The target is the motility quorum-sensing regulator MqsR from Myxococcota: MEKRTPTYDLEGFRQEFCSAKALRMTRTAQDTGLQLGLTLQDVVQVVQSMKRAHFSKSMTSHANHRIWQDVYHVPWGSVLLYVKLTVDDRGRLILSMKEK

The starting binder is a nanobody, numbered sequentially along its chain: QVQLVETGGGLVQTGGSLRLSCKASGRGLRYVAGGWFRQAPGKERDFVAKINMKIAYTTYADSVKGRFTISRDNASNMVYLLMNNLKPEDTAVYYCAAEYIDEDLGYSLDSKYYWGQGTQVTVSS

In silico complex, binder last:
Amino acid sequence: MEKRTPTYDLEGFRQEFCSAKALRMTRTAQDTGLQLGLTLQDVVQVVQSMKRAHFSKSMTSHANHRIWQDVYHVPWGSVLLYVKLTVDDRGRLILSMKEK
Amino acid sequence: QVQLVETGGGLVQTGGSLRLSCKASGRGLRYVAGGWFRQAPGKERDFVAKINMKIAYTTYADSVKGRFTISRDNASNMVYLLMNNLKPEDTAVYYCAAEYIDEDLGYSLDSKYYWGQGTQVTVSS
């Protein structure tokens, strides 16, 4: 399922992911960070730079149709980042990220 | 093992320009960013500018935005800081910095800096 409005409050993610130690990232986000040379502090800054205008869509997870994922397209240097904001099974905020 | 060699400092009048250069040797896949910091007498070392070596994302301190431009040249393995419209408050020792992701595994994208020896920039009234 898809919708054109965010499921999650972006400001909530910006407040949660305000420091390197607070980040909770998928393996995909970690791999992307290493490939693009993004440190934990850089990922924090990516989150802090995100705006409603970057929002693309919200969609349900294939693995769990009850969990929504908000997709943002975020410009960063020479690349466009596909940033996914979502929650895990326990409701904890998580971030996934790849090059679009 | 990283070695940094800085050049381009000097004395310049207010409103003038200088270009700092930094060559980082001993690079590897984990060399992710080049940057510049500065330290005025009696003050802490302050961030000036940073550029991601792979995707060219740049970050500037508020005090230098619009006046300073950081760039890189992958062919020569150089990082540059072009400083325009210099002011007396820009007077400081400028340090080249190289940022590396730690070798440790897991989800750590922690980084550390390696530093050059510094080059003096003096802006006269």

All structures here are computed, and every effect on binding is a prediction drawn from those models, not a measurement.

## Variant 1: G106M

G106, in the binder's CDR3, only grazes target Q30. With methionine in its place, predicted binding is weaker, and the parent sequence is kept. The model settles on no reliable arrangement of the complex, so the cause is uncertain. Glycine may allow a tight turn that a residue with a side chain makes less easily.

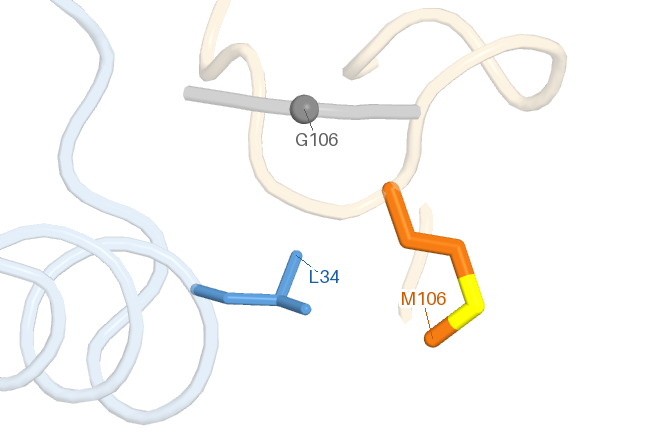
G106M is overlaid on the parent's pose near target L34, with the old side chain in gray, the new one in orange and target residues in blue. Here and below, any dashes link polar atoms that lie close in one sampled model; only those that persist from model to model count as bonds in the text.

## Variant 2: L105N

The neighboring CDR3 residue, L105, has no lasting contact with the target. Swapping it for asparagine is predicted to boost binding, and this variant becomes the parent sequence. N105 makes no consistent contact either, but binder Y107 now rests against target R27. The benefit is probably indirect, perhaps because a small polar residue lets the loop settle differently.

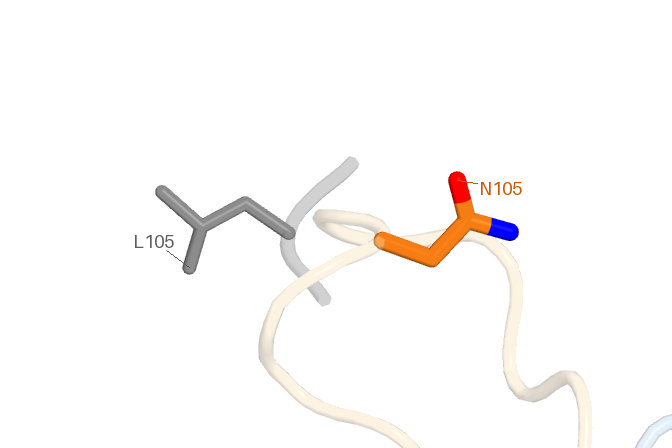
L105N is shown with no target residue close enough to be drawn.

## Variant 3: N52W

In CDR2, N52 hydrogen-bonds to the backbone of target L36 and G37. Tryptophan here is strongly disfavored by the calculation and is not adopted. No dependable pose emerges. A large ring cannot readily reproduce the hydrogen bonds of a compact amide, and it may not fit among the neighbors it has in this sequence.

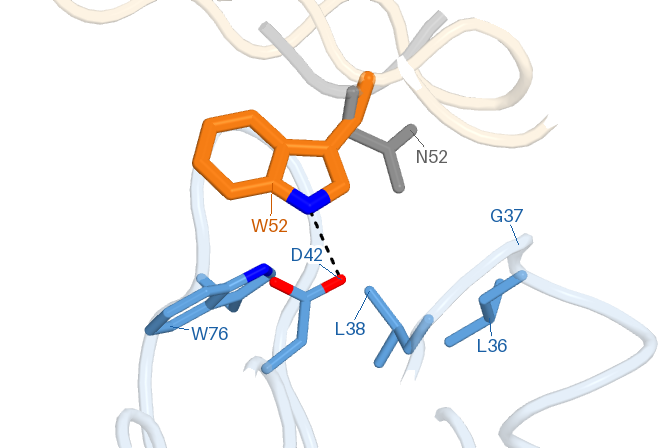
N52W is shown with target L36, G37, L38, D42 and W76.

## Variant 4: N52K/I101V/L109V

N52, with its bonds to the target backbone, is changed along with two CDR3 residues. I101 leans on target L34, while L109 nestles among target M25, G33, L34, T39 and L40 and shares a main-chain hydrogen bond with L40. Predicted affinity decreases sharply, so the parent sequence stays. The complex cannot be modelled with confidence. Shortening two hydrophobic side chains could leave gaps, but the lysine could equally be responsible.

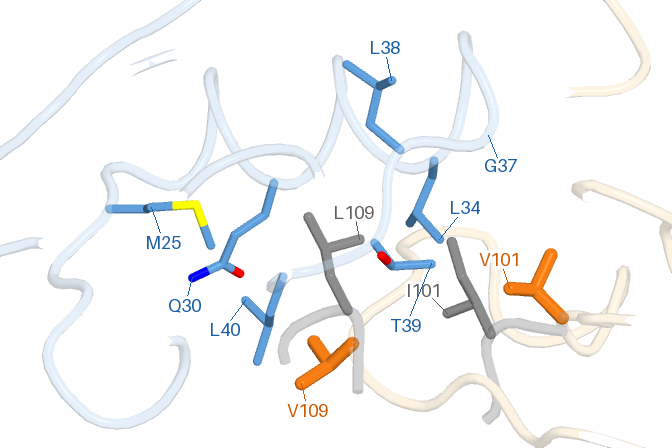
L109V and I101V are overlaid on the parent's pose beside target M25, Q30, L34, G37, L38, T39 and L40.

## Variant 5: N52I/Y107F/S111R

Another swap of N52 is joined by swaps of Y107, which lies against target R27 and Q30, and S111, which touches target T39. The combination is predicted to be very damaging and is dropped. The binder's placement becomes unreliable. An amide and two hydroxyl groups disappear at once, and a long charged chain replaces a small serine, so no single cause stands out.

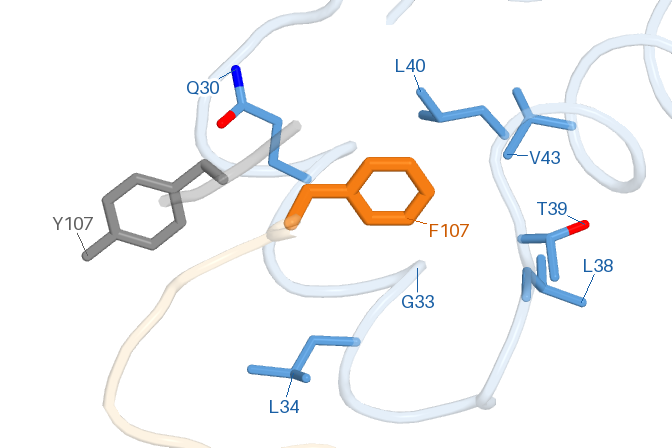
Y107F is shown with target Q30, G33, L34, L38, T39, L40 and V43.

## Variant 6: N52W/Y57M/Y107R

In the parent sequence, N52 bonds to the backbone of target L36 and G37, Y57 in CDR2 contacts target W76, and Y107 meets target R27 and Q30. The calculation favors this trio of swaps, and all three are carried forward.

W52 lies against target D42 and hydrogen-bonds to it, and M57 covers target W76 and G77. R107 forms a salt bridge with target D31 and contacts R27, Q30 and L34, despite sharing the positive charge of R27. Binder I101 also picks up target T39. In exchange, the binder gives up the salt bridge from K50 to target D42 and the hydrogen bonds from K54 and I55 to the backbone of target Q35 and S78.

Since N52W alone is strongly disfavored, its effect evidently depends on the accompanying swaps. Flexible methionine may make room for the ring, or the new salt bridge may steady a shifted pose.

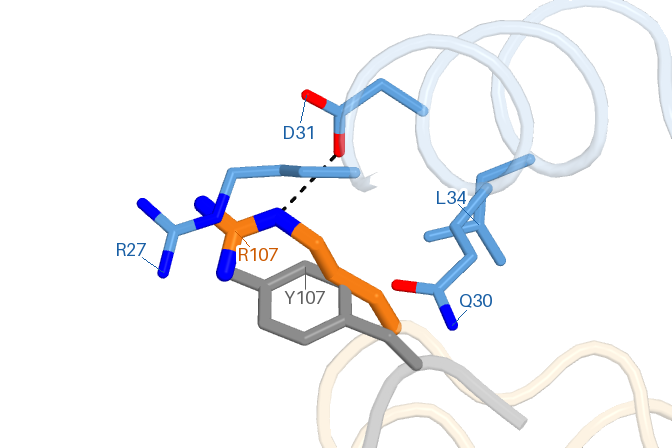
Y107R is shown with target R27, Q30, D31 and L34.

## Variant 7: M57Y/R107E/S111K

Binder M57 sits on target W76 and G77, R107 pairs with target D31, and S111 touches target T39. Predicted binding is much weaker after these swaps, and none is retained. The model offers no trustworthy pose. An acid facing D31 is a plausible culprit, though this variant cannot separate it from the other two changes.

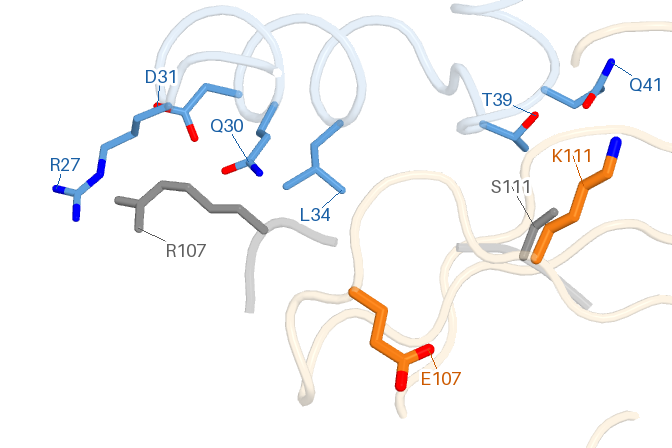
R107E and S111K are overlaid on the parent's pose near target R27, Q30, D31, L34, T39 and Q41.

## Variant 8: R107E

Here the charge reversal is made alone, replacing the arginine that bridges to target D31 and contacts R27, Q30 and L34. It is predicted to diminish binding greatly, and R107 stays. E107 loses those contacts and puts its negative charge close to D31. Glutamate might seem a good partner for target R27, but the result suggests that D31 is the charge that matters at this position.

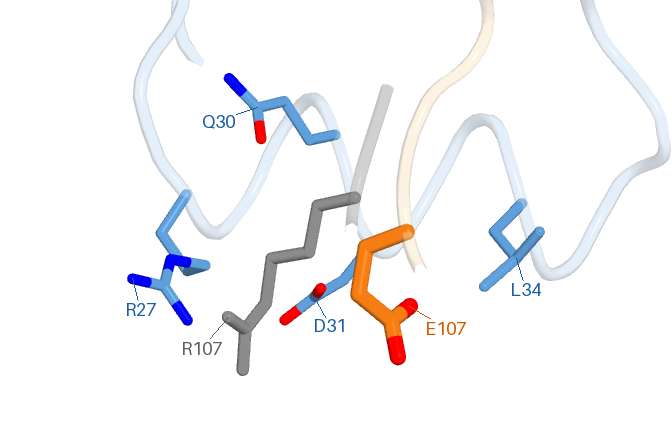
R107E is shown with target R27, Q30, D31 and L34.

## Variant 9: K54R

K54, in CDR2, rests against target L36. Arginine is predicted to be tolerated, with no clear gain, so the parent sequence keeps its lysine. R54 preserves the L36 contact and adds a hydrogen bond to the backbone of target Q35. Such a bond may be worth little if it merely replaces one to water.

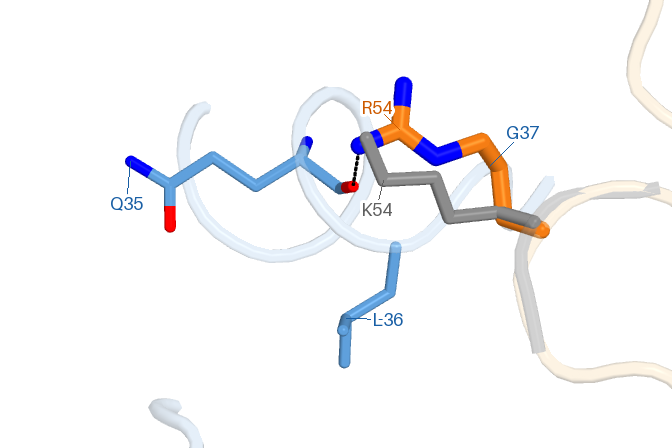
K54R is shown with target Q35, L36 and G37.

## Variant 10: G106F

In the current parent sequence, G106 just brushes target L34. Predicted affinity decreases with phenylalanine, and glycine is kept. The ring does reach L34, but binder R107 loses its own contact with that residue. As methionine is also disfavored here, the loop seems to need either the small size or the flexibility of glycine.

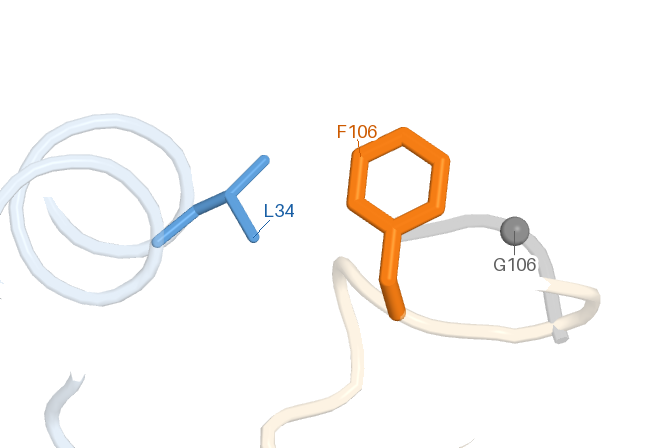
G106F is shown near target L34, with the parent overlaid on the variant's pose.

## Variant 11: E99D/S108N/D110E

These are three conservative swaps in CDR3. E99 contacts target T39, S108 skims target L34, and D110 lies against target L40. Together they are strongly disfavored by the calculation and are discarded. D99 and N108 have no consistent contacts and E110 hardly reaches L40, although binder K50 regains its salt bridge with target D42. Every charge is preserved, which suggests that side-chain length and shape matter in this loop.

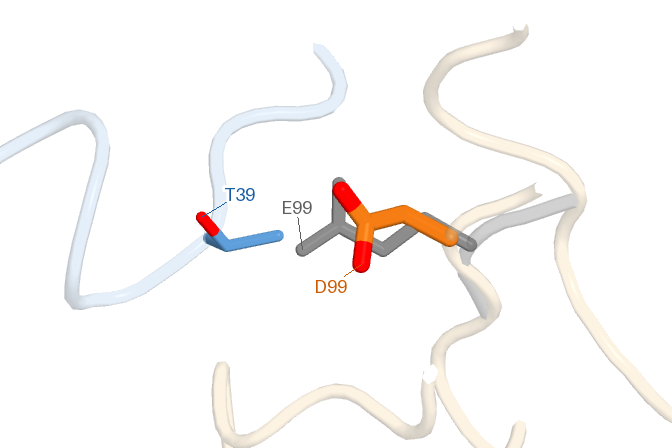
E99D is shown with target T39.

## Variant 12: E99D/L109F/D110N

E99 and D110, touching target T39 and L40 respectively, are swapped together with L109, the leucine set among target M25, G33, L34, T39 and L40. Predicted binding is far weaker, leaving the parent sequence in place. No convincing complex is obtained. Phenylalanine may overfill the leucine's niche, but the shortened acid at 99 or the lost charge at 110 could also contribute.

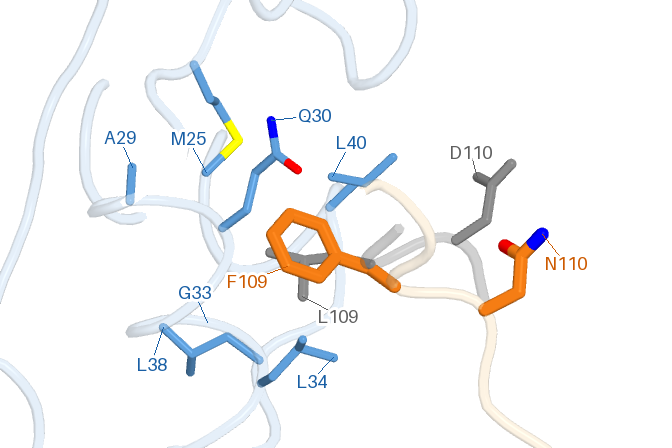
L109F and D110N are shown with target M25, A29, Q30, G33, L34, L38 and L40.

## Variant 13: R107Y

This swap restores the starting tyrosine in place of the arginine that pairs with target D31 and touches R27, Q30 and L34. The reversion is predicted to diminish binding and is not kept. Y107 lies against Q30, D31 and L34 but cannot form a salt bridge. Arginine is thus favored over a neutral ring and much favored over an acid, as expected if attraction to D31 drives the preference.

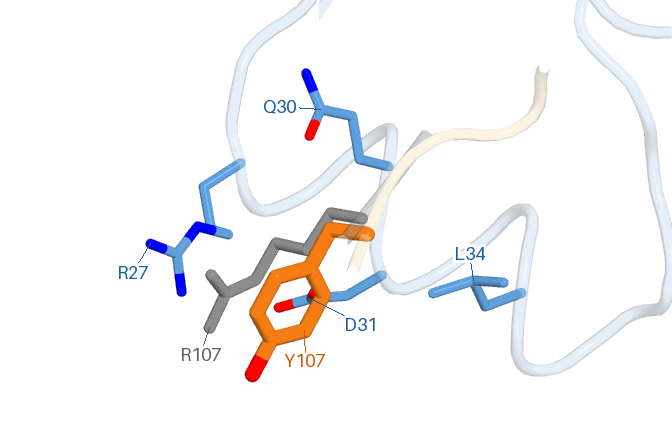
R107Y is shown with target R27, Q30, D31 and L34.

## Variant 14: M57Y

A second reversion replaces M57, which covers target W76 and G77. Predicted affinity decreases, so methionine remains. Y57 touches the same two residues, while binder K50 recovers its salt bridge with target D42 and binder R107 loses target Q30. These contacts do not clearly explain the result. A pliable side chain may simply fit better alongside binder W52.

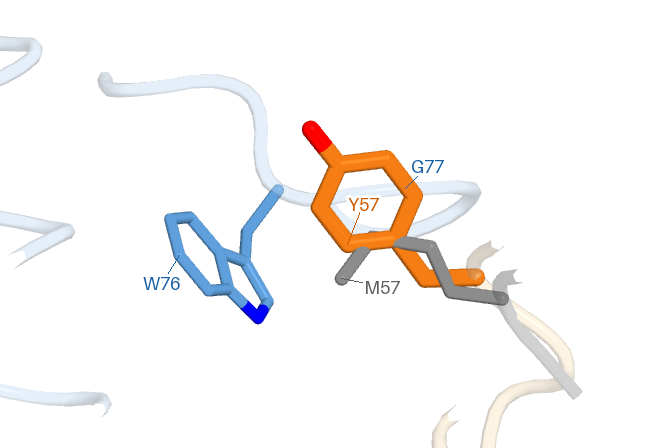
M57Y is shown with target W76 and G77.

## Variant 15: I101Y

I101, in CDR3, now contacts only target T39. Tyrosine is predicted to be advantageous, and the variant becomes the parent sequence. Y101 spreads across target L34, G37, L38 and T39 and hydrogen-bonds to the backbone of G33 and L38. Binder K54 regains its bond to the backbone of target Q35, whereas binder V32 loses target G37 and binder R107 loses target Q30 and L34. Tyrosine probably suits this spot because its ring covers nonpolar surface while its hydroxyl can reach main-chain groups.

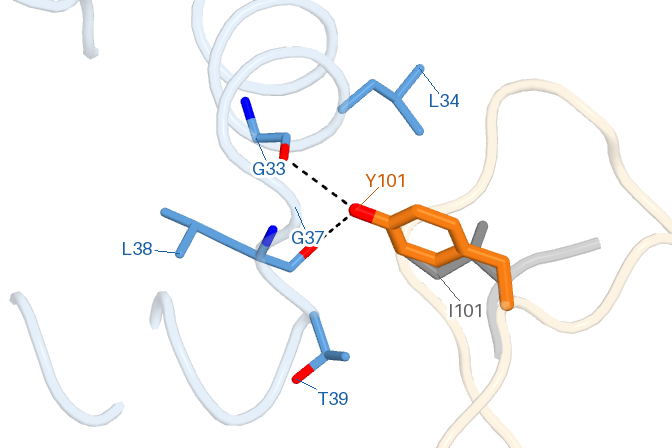
I101Y is shown with target G33, L34, G37, L38 and T39.

## Variant 16: I55G/Y101Q/D110S

Y101, with its broad contact and backbone bonds, is swapped alongside two more peripheral residues. I55 in CDR2 lightly touches target L36, W76 and S78, and D110 grazes target L40. The set is predicted to be highly damaging and is not carried forward. The model no longer places the binder reliably. Losing the aromatic ring is a likely factor, although the other swaps may loosen their loops.

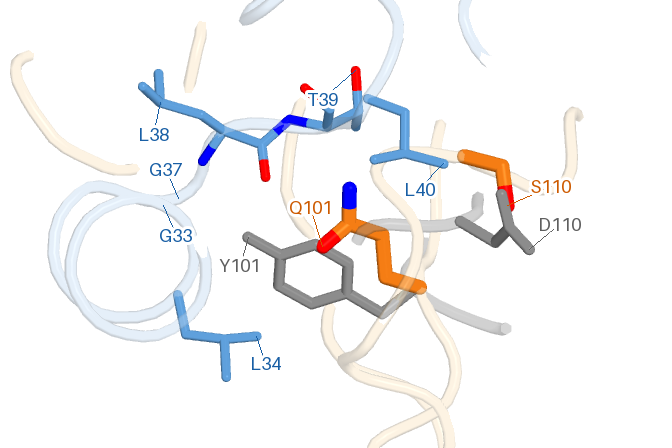
Y101Q and D110S are overlaid on the parent's pose beside target G33, L34, G37, L38, T39 and L40.

## Variant 17: Y101V

Only Y101 changes here, the residue that spans target L34, G37, L38 and T39 and bonds to the backbone of G33 and L38. With valine, predicted binding is much weaker, and tyrosine is retained. V101 makes just a glancing contact with T39. Binder R107 returns to target L34, but this apparently cannot replace the lost surface and hydrogen bonds.

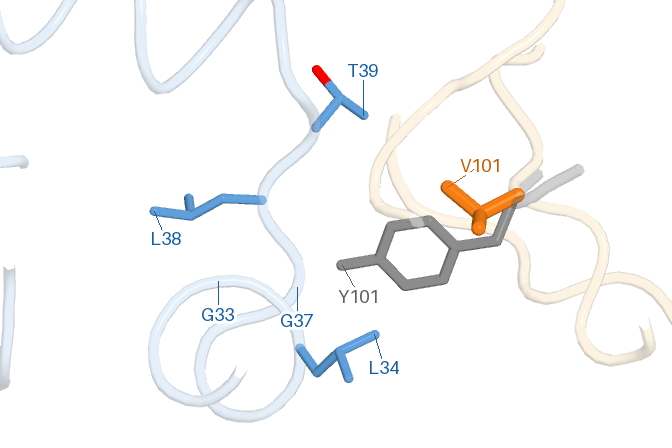
Y101V is shown with target G33, L34, G37, L38 and T39.

## Variant 18: R30I

Binder R30, in CDR1, has only a faint contact with target L34. Isoleucine leaves predicted affinity essentially unchanged, and the parent sequence stands. I30 has no persistent contact. Binder V32 regains target G37, while binder K54 loses its bond to target Q35. The position seems too peripheral for its chemistry to matter much.

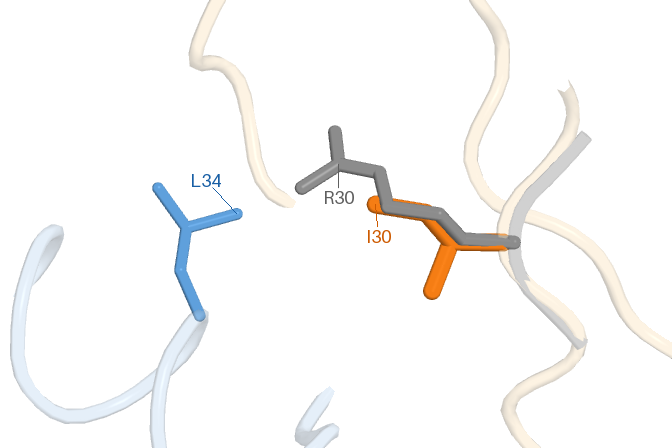
R30I is shown with target L34.

## The resulting design

The best design overall is variant 15, which differs from the start by N52W/Y57M/I101Y/L105N/Y107R. Its predicted binding is far stronger than that of the starting nanobody, though the modelled interface is only moderately confident.

Its sequence is: QVQLVETGGGLVQTGGSLRLSCKASGRGLRYVAGGWFRQAPGKERDFVAKIWMKIAMTTYADSVKGRFTISRDNASNMVYLLMNNLKPEDTAVYYCAAEYYDEDNGRSLDSKYYWGQGTQVTVSS

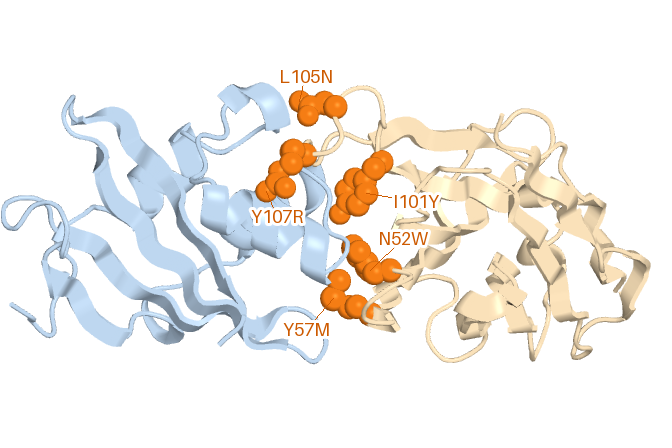
The final complex is shown with the target in pale blue, the binder in pale orange and the side chains that differ from the start as orange spheres.

## What the target wants

The predictions favor a binder whose CDR3 covers the target's helix and loop from R27 to L40. The clearest preferences are tyrosine at binder position 101, for its broad contact and its bonds to the backbone of target G33 and L38, and arginine at 107, facing target D31. L109 lies against target G33, L34, T39 and L40, with binder V32, E99 and S111 also meeting T39. L109, E99 and S111 seem worth keeping, although they are only ever changed alongside other residues. Away from direct contact, asparagine is favored over leucine at 105.

In CDR2, the models favor methionine at 57 over target W76 and G77. W52 hydrogen-bonds to target D42, which also pairs with binder K50 in the final model, but the tryptophan appears in a favored design only together with M57 and R107. Position 54 accepts lysine or arginine, and position 30 in CDR1 accepts arginine or isoleucine.

The calculations argue against an acid at 107, a small side chain such as valine at 101, bulk in place of G106, and tryptophan at 52 without its accompanying swaps.